# Antibody substitutions at a helix-and-loop surface of chaoptin

The surface covered by this antibody Fv was a patch of short helices and adjoining loops on chaoptin from an unclassified Rotaria, whose sequence here may represent a single domain. All structures and binding outcomes below were computed, not measured.

Target: MNDPVTLSSDLPNLQVLNLANNKLQGNIFQPTLVYIRELYLRNNSLTSMDGIGKHKSLQRLDLDSNQISSIPLEIMKLSSTLKEITMNNNLLNHIPYQMTNMGSLESFSVGRNNFTSGEREYLIKLFSSSPVKLYFSN

Starting Fv: VH: QVQLKQSGPGLVQPSQSLSITCTVSGFTDTNPVLHWVRQSPGKGLEWLGLIYIGFVSNYSPAFISRLSISEDNSKSQVFFKMNSLQADDTAIYFCARPGVPLSPSQFAYWGQGTSVTVSS VL: DIVMTQSQKFMSTTVGDRVSITCKASQNVGNFLAWYQQKPGQSPKLLIYSASNRLTGVPDRFTGSGSGTDFTLTISNMQSEDLADYFCQQYQNRLDLTFGGGTKLEIK

In silico complex, binder last:
């Protein structure tokens, strides 16, 4: 079922948007909501985060229980604002190492993804030298 | 291997702008982060800012009003520009970056430095 | 911002000595601290990251210790090529990296 919810440019003051537990598919990251600080997209069927870099006010992003297989490097455009991202129960098998240096990022949850045990061990070691707390539990 | 080569002027008049180019070579296939740091006798080492090449720059709060870091990724070059220089901006200016796969903000690679003097 | 303080600007030493250089952070920085060596006319060289981990190629006589706010770089069996300036740097705050004022090792 492809019934996407499109963010409207008519909502310039919206700062918190919760679209959890819907049937959203594909990619919903549109450049239209300048002031979104918290975006909750848990439990949908999203497959892409492309366009995420345009959401420069974003502080908290919940993408738990979707079908996303990669994190676009443009997420680094959120380096000074993004504080928390959760992507538990997705299809990730890699994390861009540059995320260890995102300036505002405090926590990053990636439990129940497609990491091999070797890749998981590598990521634990990589993030252990960074203030970013990487969580595989959830 | 990663090499950082710097170019730019050594003498600047007060209130003028400083421009330094850092040419980066030896990358793997990832976009690097590049930092700028200066060193002066009075203030020691000061972090100025960074660029995620191809994406975004972040600046130290102390310098944000007069600092611009940009790039031309096709030439593997990062450009540092600082406006409104004063005598206490006299320093050696470095570009620097972390090692791969080490990703914390520690500087495993440094340019040779650009010595900048601002006449008082 | 997080102020990094190296209270001794100069330390006199001789070859073969054990030298300890201290660094204090104004706030808890965990173990997100690096140590650099800088010789005259050269760029800084990274020695230690995460407070205690030696970068590959750094001699075993360099040891980093401490966490939180109090950190020490120890040079055992000091060599002539170790005469340099030494700086600490915190990276807990990735939006405002700060350095210590440095400690210069000199011959007695």
């Amino acid at each position: 079922m492809n019934d996407p919810v499109t963010l409207s440019s008519d909502l310039p003051n919206l700062q918190v948007l919760n679209l959890a537990n819907n049937k959203l598919q594909g990619n919903i990251f549109q450049p239209t909501l300048v002031y979104i600080r918290e975006l909750y997209l848990r439990n949908n069927s999203l497959t892409s985060m492309d366009g995420i870099g345009k959401h420069k006010s974003l502080q908290r992003l919940d993408l738990d229980s979707n079908q996303i297989s990669s994190i676009p490097l443009e997420i680094m455009k959120l380096s000074s604002t993004l504080k928390e991202i959760t992507m538990n129960n997705n299809l990730l098998n890699h994390i861009p190492y540059q995320m260890t240096n995102m300036g505002s990022l405090e926590s990053f949850s990636v439990g129940r993804n497609n990491f091999t045990s070797g890749e998981r061990e590598y990521l634990i070691k990589l993030f252990s030298s960074s203030p970013v707390k990487l969580y595989f539990s959830n | 291997q990663v090499q950082l080569k710097q170019s730019g002027p050594g003498l600047v008049q007060p209130s003028q702008s400083l421009s330094i180019t850092c040419t980066v070579s030896g990358f793997t296939d990832t976009n690097p982060v590049l930092h700028w740091v200066r060193q002066s006798p009075g203030k020691g080492l000061e972090w100025l800012g960074l660029i995620y090449i191809g994406f975004v720059s972040n600046y130290s709060p102390a310098f944000i009003s007069r600092l611009s870091i940009s790039e031309d990724n096709s030439k593997s070059q990062v450009f540092f520009k600082m406006n409104s220089l004063q005598a206490d901006d006299t320093a050696i200016y470095f570009c620097a970056r972390p090692g791969v796969p080490l990703s914390p903000s520690q500087f495993a690679y440094w340019g040779q430095g650009t010595s900048v003097t601002v006449s008082s | 911002d997080i102020v990094m303080t190296q209270s001794q600007k100069f330390m006199s030493t001789t070859v073969g000595d054990r030298v300890s250089i201290t660094c204090k952070a104004s706030q808890n920085v965990g173990n997100f601290l690096a140590w650099y060596q800088q010789k005259p006319g050269q760029s800084p060289k990274l020695l230690i990251y995460s407070a205690s981990n030696r970068l590959t190629g750094v001699p075993d006589r360099f040891t980093g210790s401490g966490s939180g706010t109090d950190f020490t770089l120890t040079i055992s069996n000091m060599q002539s090529e170790d005469l340099a300036d030494y700086f600490c740097q915190q990276y807990q705050n990735r939006l405002d990296l700060t350095f210590g004022g440095g400690t210069k090792l000199e011959i007695k």

H: and L: mark the binder's heavy and light chains, and unprefixed residues belong to the target. Numbering runs sequentially along each chain, not by an antibody scheme. Each variant was compared with the working design, meaning the best one up to that point.

## Variant 1: H:S105T

The H:S105T variant was predicted to bind less strongly than the starting Fv. The serine, in CDR-H3, had hydrogen-bonded to N101. Threonine keeps the hydroxyl and adds a methyl group, but this complex could not be modelled reliably, so the cause remained unclear. Serine stayed.

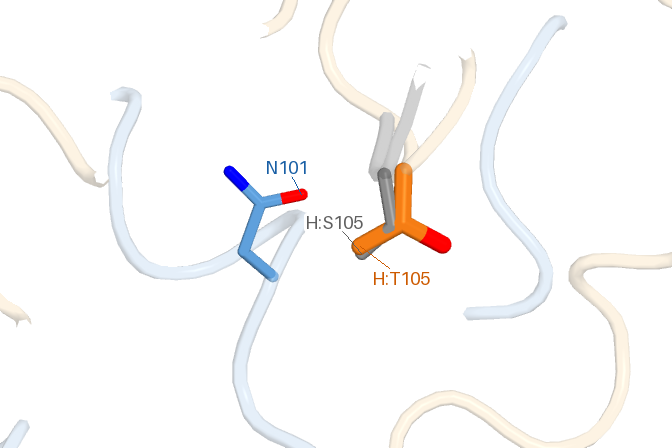
H:S105T near target N101, with the old side chain in gray, the new one in orange and the target in blue. In every panel, a dashed line is a polar contact in that particular model; some don't hold up in repeat predictions, and the text doesn't count them.

## Variant 2: H:L102E

Owing to H:L102E, the predicted complex strengthened greatly. The CDR-H3 leucine had made no consistent target contact, and the glutamate only grazed S129. More changed around it: H:V33 now packed against N101, H:P101 met Y122, and the H:P104 backbone hydrogen-bonded to N101, while H:S105 lost its bond to that residue.

The glutamate's own contact hardly explained the gain. Replacing an unused hydrophobic side chain with a water-friendly one may have let the loop settle differently. This became the working design.

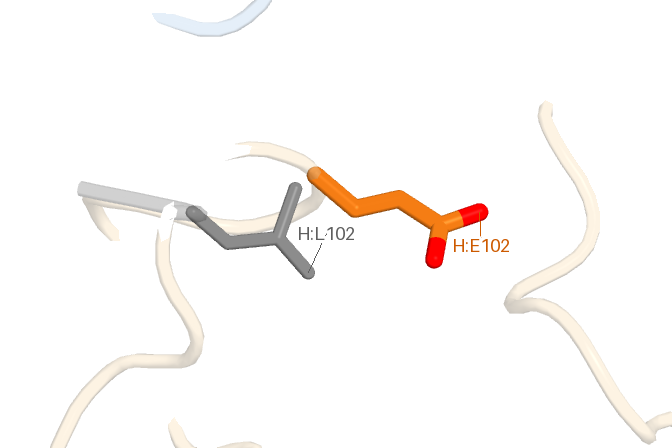
H:L102E, with no target residue near enough to be drawn.

## Variant 3: H:S105T

Introducing H:S105T into this background left predicted affinity about the same. Serine's hydrogen bond, now to the T100 backbone, gave way to threonine packing against T100 and N101, and H:V33 lost touch with N101. The extra packing may have offset those losses. The substitution was not kept.

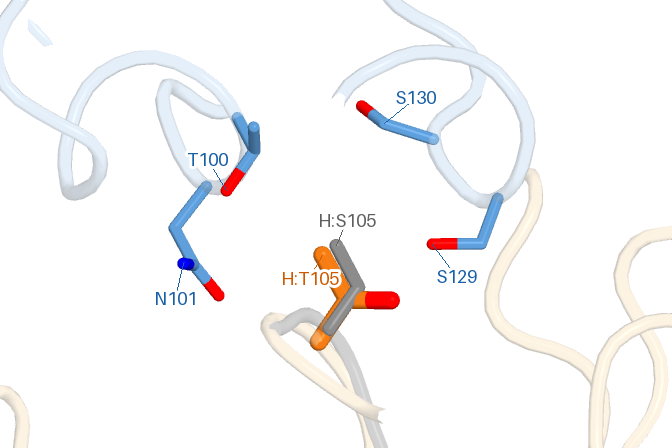
H:S105T beside target T100, N101, S129 and S130.

## Variant 4: H:F55V

Against the working design, H:F55V came out ahead in predicted binding. The CDR-H2 phenylalanine had rested on helix residues L73, E74 and M76, whereas valine touched L73 and K77. H:V33 gained packing with Y97 and H:Y52 with Q98, although H:N58 lost a hydrogen bond to S79.

A compact hydrophobic group perhaps suited this helix better than a broad ring, letting nearby binder residues approach the target. H:F55V was carried forward alongside H:L102E.

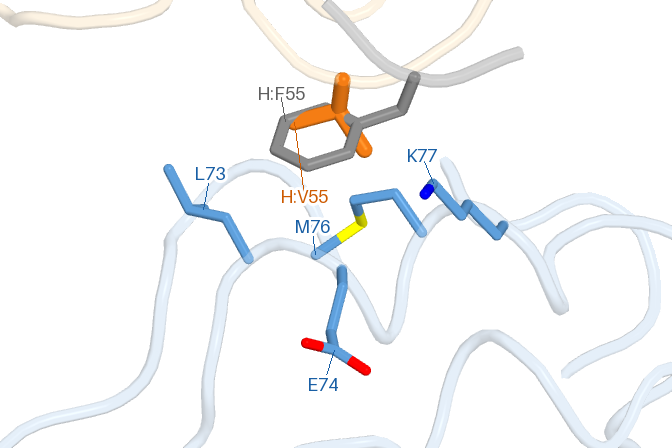
H:F55V with target L73, E74, M76 and K77.

## Variant 5: H:S105T

This time the H:S105T variant was expected to bind about as strongly as the working design. Serine had only brushed T100, N101, S129 and S130. Threonine packed against T100 and N101, but H:Y52 lost both its packing and its hydrogen bond with S79. The local gain seemed to be balanced elsewhere, and serine remained.

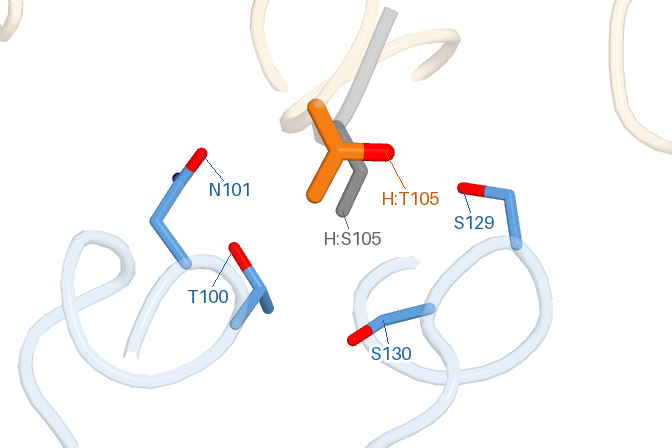
H:S105T among target T100, N101, S129 and S130.

## Variant 6: H:V33I

With H:V33I, the modelled complex weakened. This CDR-H1 valine had packed against Y97 and Q98 while its backbone hydrogen-bonded to Y97. Isoleucine touched Q98 and N101 but gave up Y97. H:Y52 also lost Q98, and H:P104 lost its bond to N101 and its packing with L126.

In this background, the extra carbon apparently shifted several neighbouring contacts. Valine was retained.

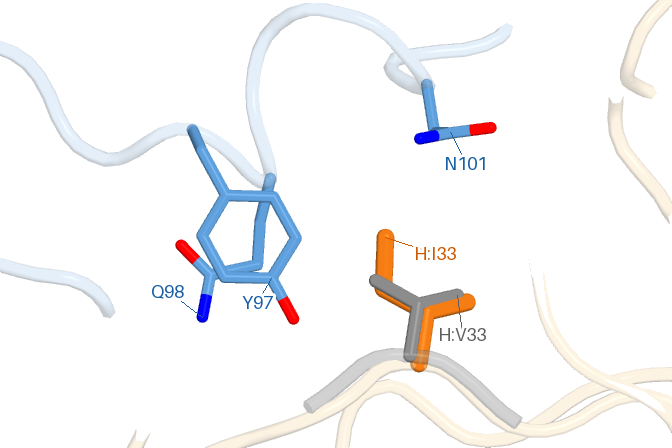
H:V33I next to target Y97, Q98 and N101.

## Variant 7: L:L95K

Putting L:L95K into the binder kept its predicted affinity roughly level. The CDR-L3 leucine had packed against S80 and G103. Lysine preserved that packing, extended it to S104, and hydrogen-bonded to S104 and the S80 backbone. Other bonds appeared from H:H35 to N101, H:Y52 to the M102 backbone and H:N58 to S79, while L:R94 lost its bond to the G103 backbone.

Polar groups must shed water to pair up, which may explain why the new bonds brought no net gain. Leucine stayed.

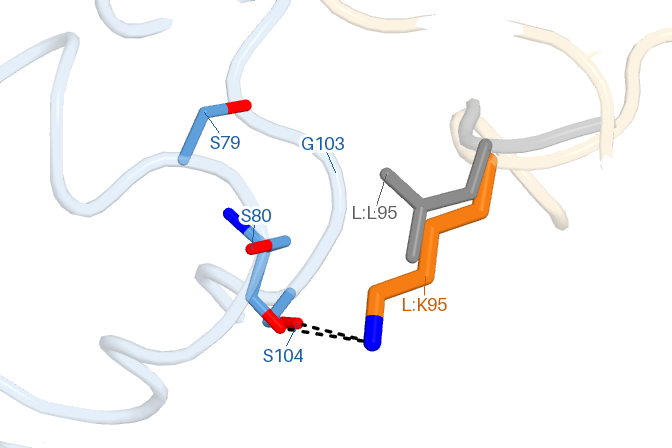
L:L95K beside target S79, S80, G103 and S104.

## Variant 8: L:Y49N

Compared with the working design, L:Y49N was predicted to bind less well. This framework tyrosine had packed against S129, and the shorter asparagine made no lasting contact. H:V33 also lost its hold on Y97 and Q98, despite new contacts from H:Y52 to N101, H:P101 to Y97 and H:E102 to L126.

The ring may have helped position the whole Fv, so its removal was felt in the heavy chain too. The substitution was dropped.

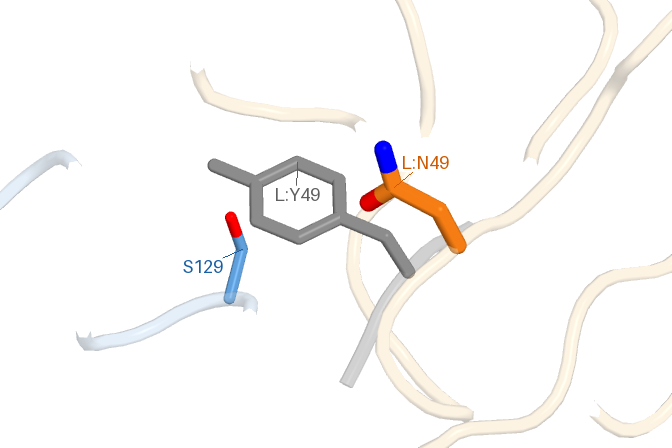
L:Y49N near target S129.

## Variant 9: L:L95S

The L:L95S variant was predicted to bind less strongly. Where leucine had packed against S80 and G103, serine scarcely reached G103, and a new backbone hydrogen bond between H:E102 and S129 did not compensate. Since lysine had been tolerated, lost reach seemed a better explanation than added polarity. Leucine was kept.

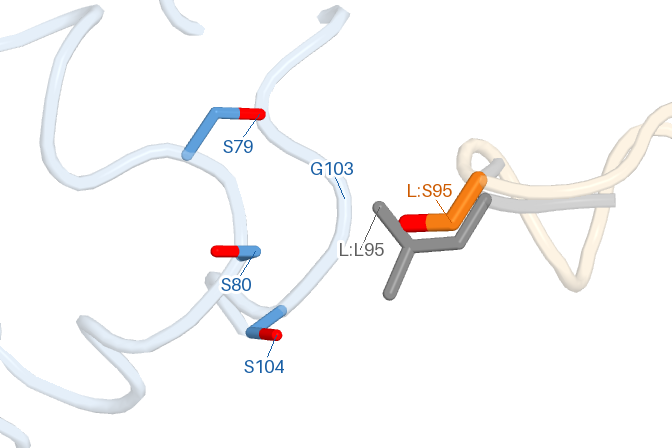
L:L95S with target S79, S80, G103 and S104.

## Variant 10: L:L95R

With L:L95R, the computed complex held about as well as before. Arginine kept leucine's packing against G103 and replaced its S80 packing with a hydrogen bond to that residue's backbone, adding another to S104. As with lysine, H:Y52 bonded to the M102 backbone and H:N58 to S79, while L:R94 lost its G103 bond.

Enough length to reach these loops appeared to matter more than charge. The working design was unchanged.

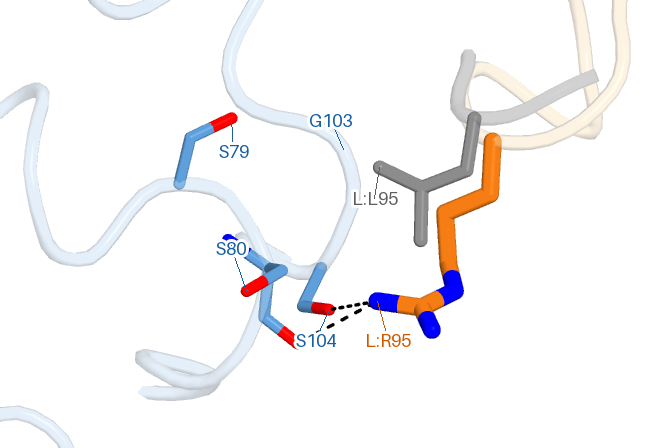
L:L95R facing target S79, S80, G103 and S104.

## Variant 11: H:Y52F

Introducing H:Y52F raised the predicted affinity. The CDR-H2 tyrosine had packed against M76, S79, Q98 and N101, with hydrogen bonds to S79 and the N101 backbone. Phenylalanine gave up those bonds, kept the packing and added M102. H:V55 also reached M76, while H:H35 bonded to N101 and H:N58 to S79.

Removing the hydroxyl plausibly let the ring sit better by the methionines, while other binder residues supplied polar partners. H:Y52F joined the working design.

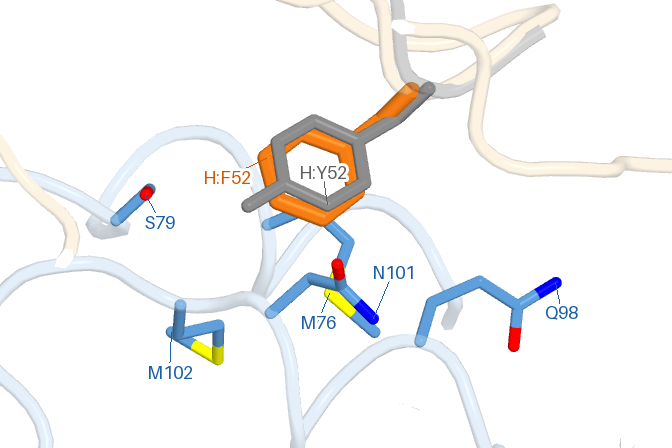
H:Y52F among target M76, S79, Q98, N101 and M102.

## Variant 12: H:V33I

Set against the updated working design, H:V33I was about equivalent in predicted binding. Isoleucine now kept valine's backbone bond to Y97 and its packing with Y97, Q98 and N101, although H:H35 lost its N101 bond and H:F52 lost M102. Keeping Y97 may be why the larger side chain was tolerated in this background. It offered no advantage, so valine stayed.

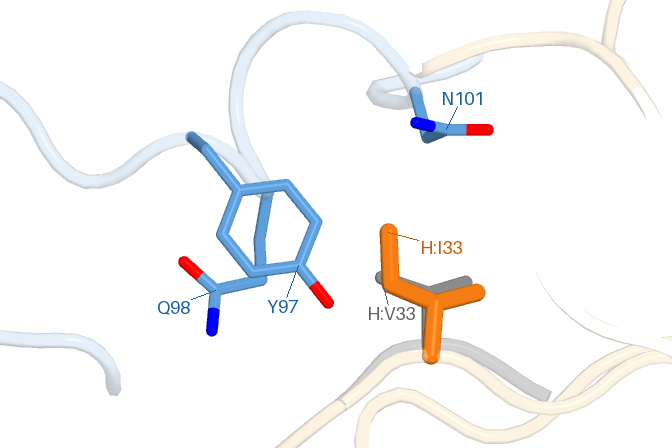
H:V33I alongside target Y97, Q98 and N101.

## Variant 13: H:P104F

The H:P104F variant was expected to bind far less strongly. The CDR-H3 proline had packed against T100 and L126, with its backbone hydrogen-bonded to N101. Phenylalanine touched L126 and S129 but lost T100 and N101. Farther away, H:V33 lost Y97 and H:F52 lost M102.

Proline restricts the backbone and takes up little room, so a bulky replacement could have both loosened the loop and displaced it. Proline was retained.

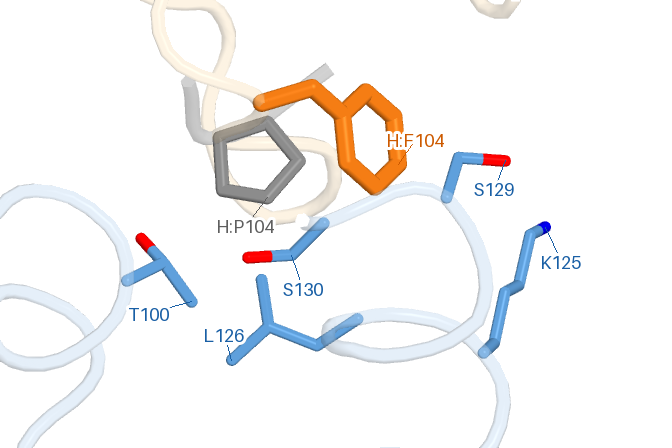
H:P104F with target T100, K125, L126, S129 and S130.

## Variant 14: H:S105T

With H:S105T on the H:Y52F background, the predicted complex stayed about as strong. Serine's hydrogen bond to the T100 backbone was exchanged for threonine packing against T100, and H:P101 gained contact with L126. This looked like another even trade, and it was not adopted.

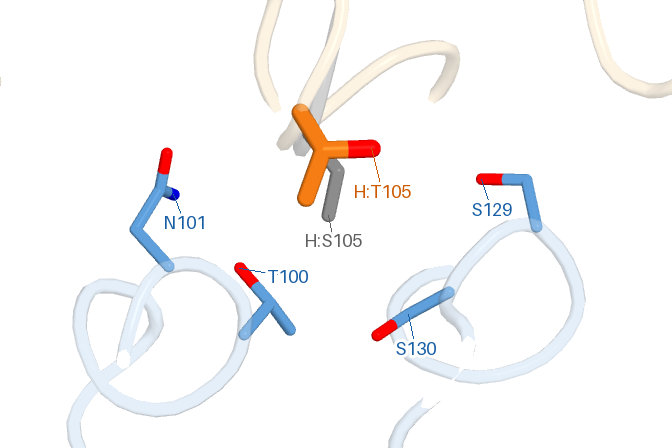
H:S105T close to target T100, N101, S129 and S130.

## What the target asks of a binder

The best design combined H:L102E, H:F55V and H:Y52F. Its interface was modelled with confidence, and it was predicted to bind far better than the start.

Final Fv: VH: QVQLKQSGPGLVQPSQSLSITCTVSGFTDTNPVLHWVRQSPGKGLEWLGLIFIGVVSNYSPAFISRLSISEDNSKSQVFFKMNSLQADDTAIYFCARPGVPESPSQFAYWGQGTSVTVSS VL: DIVMTQSQKFMSTTVGDRVSITCKASQNVGNFLAWYQQKPGQSPKLLIYSASNRLTGVPDRFTGSGSGTDFTLTISNMQSEDLADYFCQQYQNRLDLTFGGGTKLEIK

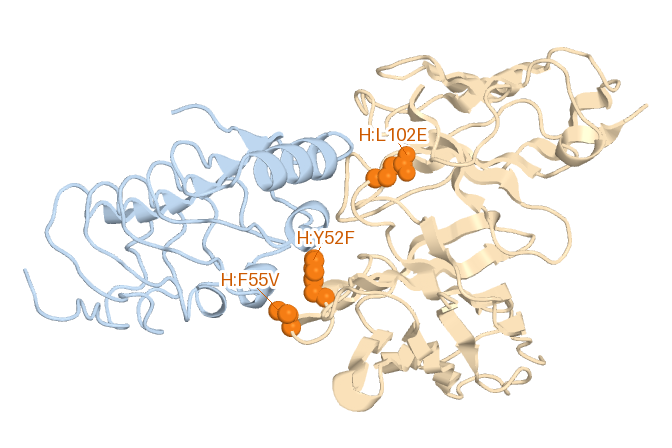
The whole final complex, with the target pale blue, the binder pale orange and side chains that differ from the start as orange spheres.

Along the helix from L73 to K77, the predictions favored compact hydrophobic packing from H:V55, next to H:V56. Between M76 and M102, they favored an aromatic ring without a hydroxyl at H:52. Around Y97, Q98 and N101, valine at H:33 and proline at H:104 combined packing with backbone hydrogen bonds, supported by polar H:D29, H:N31 and H:H35. Glutamate was strongly favored over leucine at H:102, probably for indirect reasons.

In the light chain, the predictions favored the L:Y49 ring against S129 and a side chain at L:95 long enough to reach G103 and S80, whether leucine, lysine or arginine. L:R94 hydrogen-bonded to the backbone of M102, G103 and L105, though it was never varied.

The changes to avoid, by these predictions, were a bulky ring at H:104 and short polar replacements at L:49 or L:95. Adding a carbon at H:33 or H:105 was neutral at best, and extra hydrogen bonds alone did not ensure stronger predicted binding.